# A helical minibinder against a MurR/RpiR family regulator

The starting design was a 69-residue minibinder with two helices, modelled against a MurR/RpiR family transcriptional regulator from Mammaliicoccus sciuri.

Target sequence: IDDTVHLIDHQELDKAVAYLKEVETIKIFGLYHNLMICEDFEMRMNQIGKTVKLCALEPHFEIEKSSKHTCAIFISYSGENQSILKLLPMLKKKHIPIIGLTSIGENTVTKYADSTLRISTREKLYSKISNFTTRDSISFLMDILYACVYGTDYDKHTDYKINIAKNFDNRMTHNKMIQEN

Starting design: NRRRRRARRELKQLLDALIDRLEEFIRDLREELKESDDSGASDEYKEQLRRQLEFYEDQLRFFRRMRRA

Helix 1 of the binder lay along the target's helices. Its R3, R4 and E10 formed salt bridges with target D169, D159 and K161, while L11, L14, L18, L22 and F25 covered a largely hydrophobic strip from target Y154 to F132. On helix 2, F55 met the target's N-terminal region, and F63 rested against target A147 and C148. All structures and changes in binding described here were computed, and none was checked by measurement.

## Around target A147 and Y150

In trial 1, L11F was predicted to be helpful. Leucine had touched target Y150 and Y154, and phenylalanine kept both while also reaching A147. The larger ring probably filled the space beside these tyrosines better, although the pose also shifted and binder F55 lost target I8. This design became the running best.

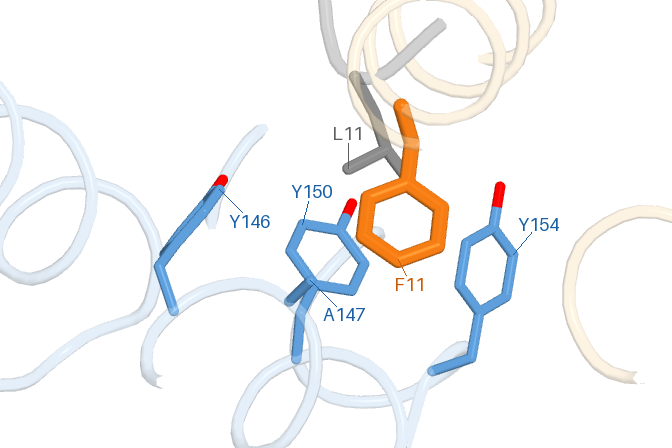
L11F beside target Y146, A147, Y150 and Y154, with the old side chain in gray, the new one in orange and the target's residues in blue. Only one of the repeated predictions is pictured each time, with dashes for its possible hydrogen bonds; a bond that most other predictions lack is treated as absent in the text.

Trial 2 introduced F63M, which underperformed the running best in silico. Methionine retained target I144 and A147 but gave up C148. Binder M66 traded target G151 for A147, and binder D28 lost target I129. A flexible chain may have covered this nonpolar patch less well than a broad ring, and F63 stayed.

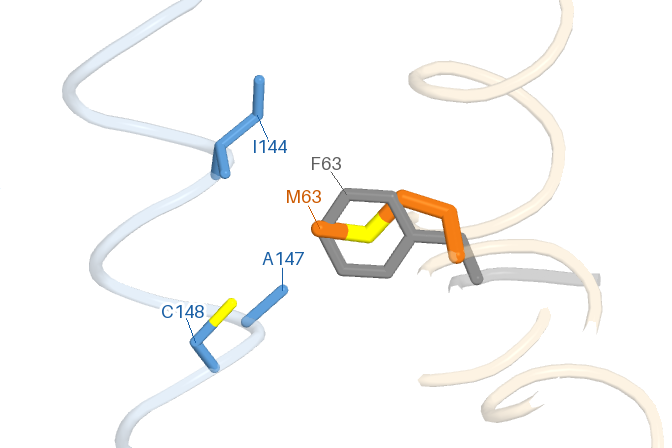
F63M with target I144, A147 and C148.

F11V, in trial 3, was predicted to be harmful. Valine touched only target Y150, losing A147 and Y154, and a new contact between binder A7 and target K161 did not compensate. The order of phenylalanine, leucine and valine suggested that this site rewarded size and reach. F11 was retained.

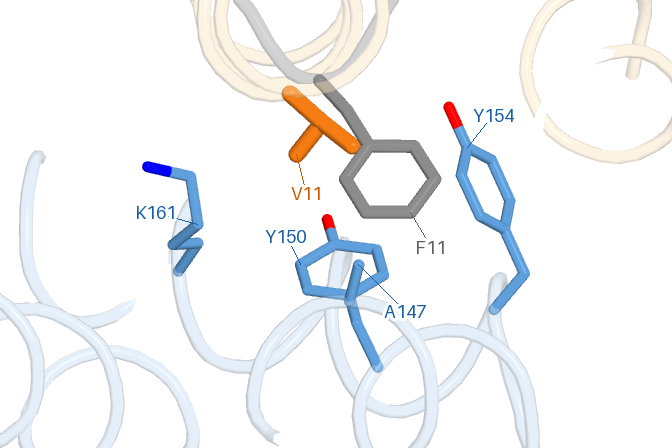
F11V among target A147, Y150, Y154 and K161.

## The charged end of helix 1

Trial 4 tested R4Y, and it underperformed in silico. Arginine had paired with target D159 and leaned on I162. Tyrosine kept I162, added T158 and hydrogen-bonded to D155, but the salt bridge was gone. Near these acidic residues the positive charge was probably worth more, and R4 remained.

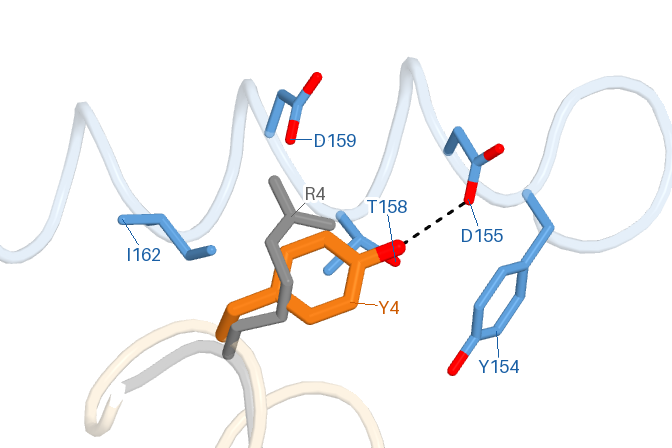
R4Y near target D155, T158, D159 and I162.

## The helical hairpin and the target's N-terminal region

With S36A, trial 5 outperformed the running best in silico. Neither side chain made a lasting contact with the target. The pose shifted, however, bringing binder Q48, Q52 and F55 against target V5, L7 and I8, respectively. Alanine favors helices more than serine does and may have acted through the binder's own shape, but the contacts did not establish a cause. A36 was carried forward.

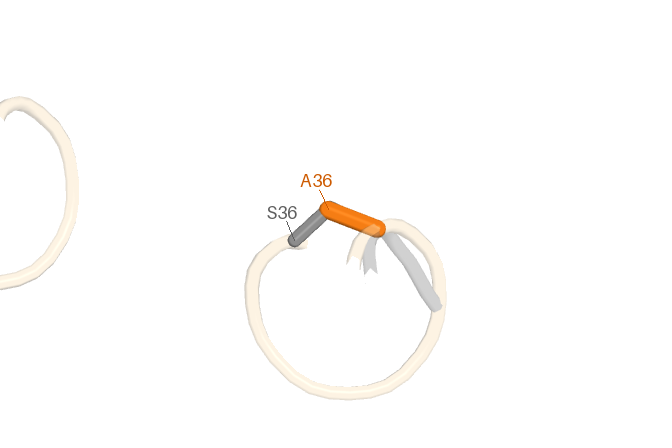
S36A, with the old binder laid onto the new pose and no target residue close enough to be drawn.

Q59W was predicted to be very harmful in trial 6. Glutamine had only grazed target H10 and L13, whereas tryptophan settled against L13. The pose moved, and the contacts just gained with target V5, L7 and I8 all disappeared. The bulky ring may have displaced helix 2, and the mutation was dropped.

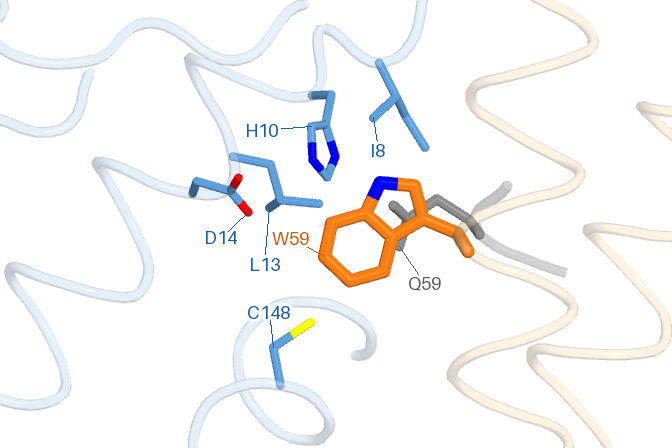
Q59W with target I8, H10, L13, D14 and C148.

Trial 7 combined R6G, Q52S, F55A and D58Y, and the set was predicted to be helpful. Binder position 6 had no stable target contact in either form. Q52 had rested on target L7, while S52 lay against V5 and hydrogen-bonded to its backbone. F55 had covered target I8, D9, H10 and L13, whereas A55 made a backbone hydrogen bond to H10. Y58 stayed against H10 without the hydrogen bond that D58 had made.

Elsewhere, binder Y56 gained target I8, binder Q59 gained target I8 and H10, and binder Q48 lost target V5. Smaller side chains may have let helix 2 nestle against this region, but no single mutation could be credited. All four entered the running best.

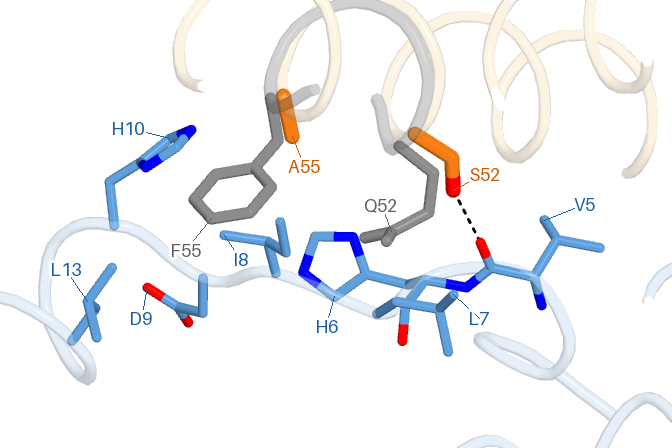
F55A and Q52S along target V5, H6, L7, I8, D9, H10 and L13.

In trial 8, Y56N was predicted to be harmless, with no real gain. Tyrosine had lain against target L7 and I8, which asparagine only brushed, and binder L49 lost target V5. The contacts did not explain why this cost so little. Y56 was kept.

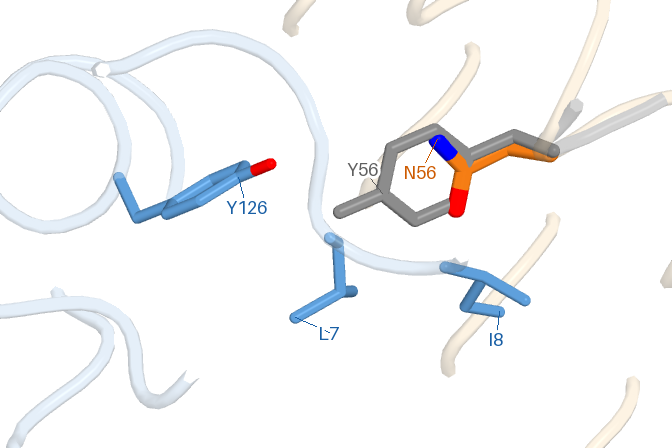
Y56N near target L7, I8 and Y126.

## Around target F140 and R122

The design carrying L18I outperformed the running best in silico in trial 9. Both isomers touched target F140, D143 and I144. Binder L14 gained target A147, while binder A55 and Q59 lost their interactions with target H10. Isoleucine branches closer to the backbone and may have adjusted how helix 1 was seated, though the local contacts offered no clear explanation. I18 was adopted.

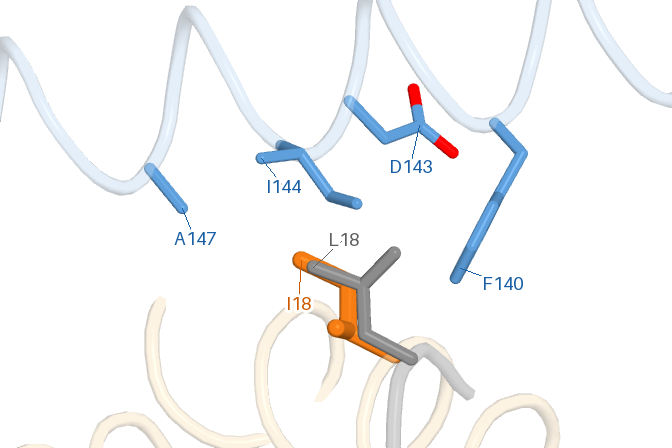
L18I against target F140, D143, I144 and A147.

E32D, in trial 10, was predicted to be neutral. Glutamate had scarcely reached target L125, and the shorter aspartate formed a salt bridge with target R122. Such a pair can add little when water competes for both charges, which may have been the case here. The running best kept E32.

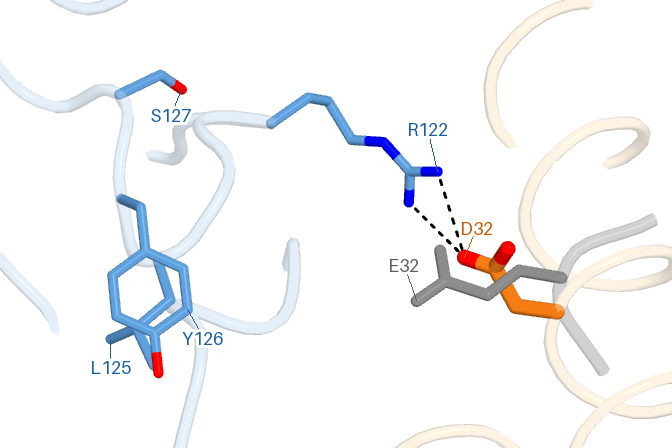
E32D near target R122, L125, Y126 and S127.

## The margins of the interface

Trial 11 applied Q59W to the remodelled helix 2, where it underperformed in silico. Glutamine had touched target I8. Tryptophan contacted I8, H10 and L13 and hydrogen-bonded to the I8 backbone, so the contacts alone did not account for the loss. The results in both backgrounds suggested that tryptophan was awkward to accommodate here, and Q59 stayed.

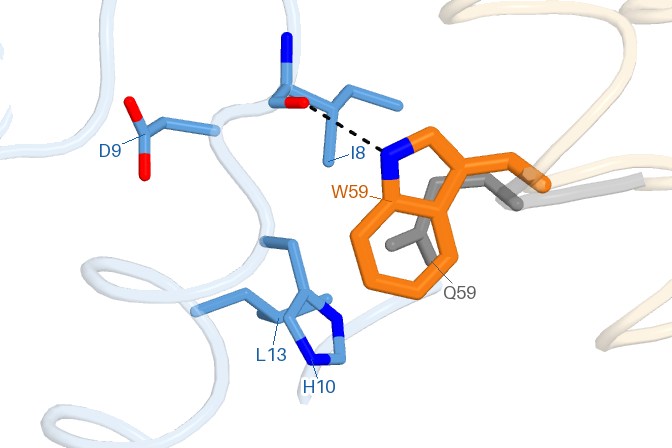
Q59W beside target I8, D9, H10 and L13.

Together, R3F, E10W, E35W and L49W were predicted to be harmful in trial 12. F3 kept target I162 and K166 but lost the salt bridge to D169. W10 lay against target Y146 and K161 without the former charge pairing to K161. Position 35 exchanged a faint contact with target K128 for one with Y126, and the previously unengaged position 49 reached target L125. The lost salt bridges were a plausible cause, although no mutation was tested alone. The set was discarded.

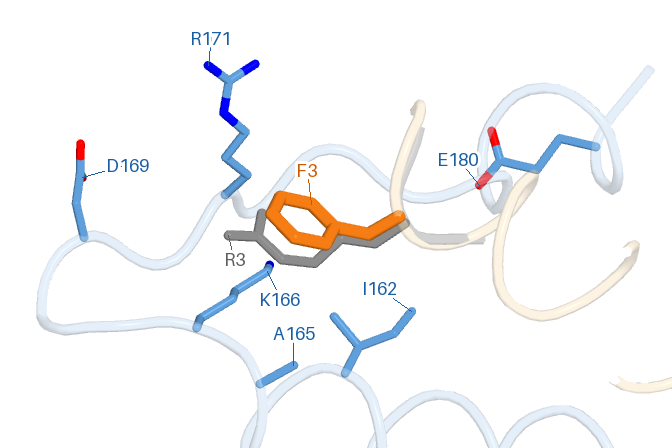
R3F with target I162, A165, K166 and D169.

In trial 13, M66Y underperformed by a wide margin in silico. Methionine had lightly touched target A147, while tyrosine pressed against C148, and binder E32 gained target L125. The contacts did not explain so large a loss, though a rigid ring with a polar tip may have fitted poorly here. M66 was retained.

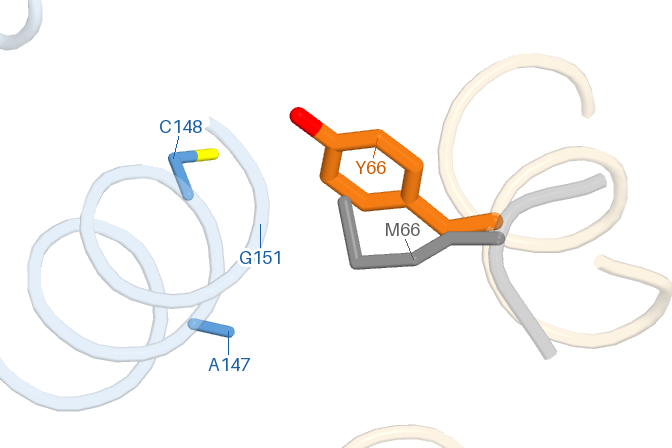
M66Y beside target A147, C148 and G151.

Trial 14 brought together R3Q, R4A, F11M and L29F, a combination predicted to be strongly harmful. Q3 touched target A165 and K166, and A4 touched I162, but the salt bridges to D169 and D159 were lost. M11 kept the ring's partners and added target Y146, while position 29 moved from target R122 to Y126 and I129. Contact with target A147 passed from binder L14 to M66. Removing the arginines may have mattered, consistent with trial 4, but the effects could not be separated. None of these mutations was kept.

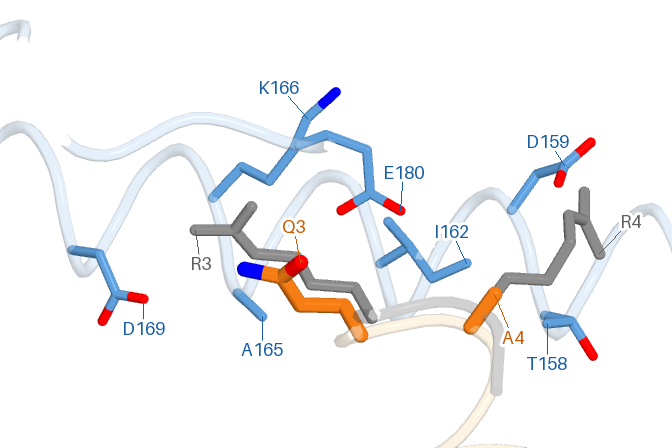
R3Q and R4A near target T158, D159, I162, A165, K166 and D169.

Q48S was predicted to be harmless in trial 15, and no more helpful than the glutamine. Both side chains only skimmed target V5, suggesting that the position contributed little. Q48 stayed.

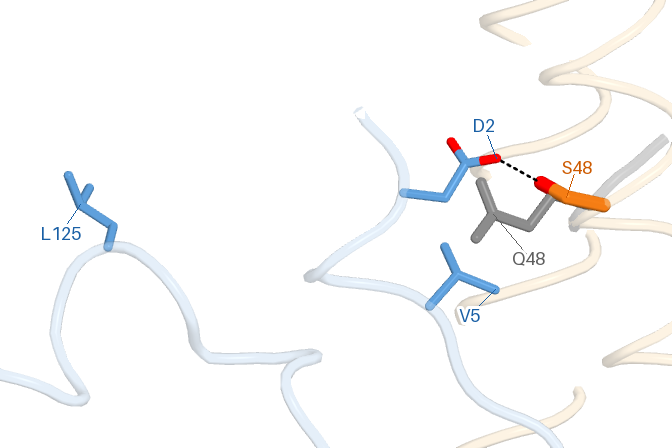
Q48S near target D2, V5 and L125.

Trial 16 tested Y58W, which underperformed in silico. Both rings rested against target H10, so the larger one found no new partner. Tyrosine's size or hydroxyl may have suited the site better, but the contacts did not distinguish them. Y58 remained.

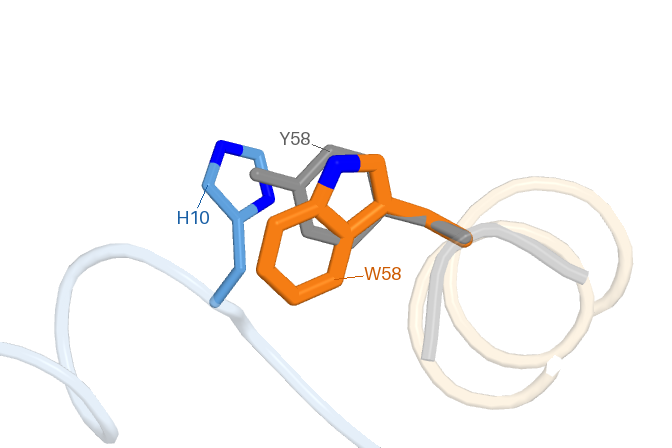
Y58W against target H10.

## What the predictions favored

The best design overall came from trial 9 and carried R6G, L11F, L18I, S36A, Q52S, F55A and D58Y. It far outperformed the starting design in silico, and its interface was modelled with confidence.

Final design: NRRRRGARREFKQLLDAIIDRLEEFIRDLREELKEADDSGASDEYKEQLRRSLEAYEYQLRFFRRMRRA

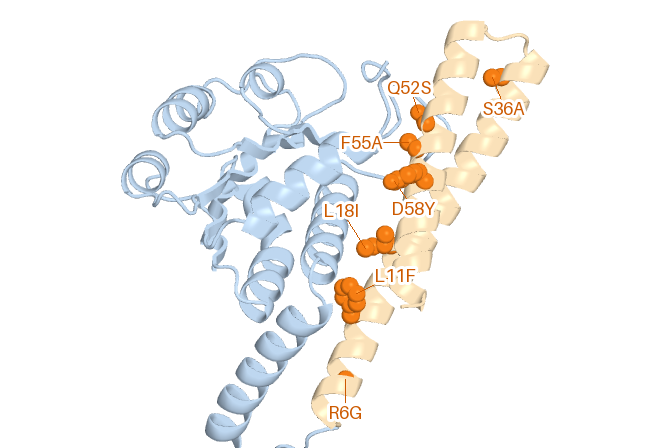
The whole final complex, with the target in pale blue, the binder in pale orange and side chains that differ from the start as orange spheres.

The predictions favored a hydrophobic core with phenylalanine at binder position 11 against target A147, Y150 and Y154, isoleucine at 18 against target F140 and I144, and phenylalanine at 63 against target I144 and C148. Binder L14, R21, L22, F25 and F62 completed this surface but were never varied. At one end, the favored designs kept binder R3, R4 and E10 opposite target D169, D159 and K161, although only R4 was tested alone. Along the target's N-terminal region, they had small residues at binder positions 52 and 55 and tyrosine at 58, a pattern introduced as a group.

The predictions argued against valine at binder position 11, methionine at 63, tryptophan at 58 or 59, tyrosine at 66, and trading the salt bridges of helix 1 for uncharged side chains. They favored side chains sized and charged for their sites, since extra bulk or extra contacts alone were no assurance of better predicted binding.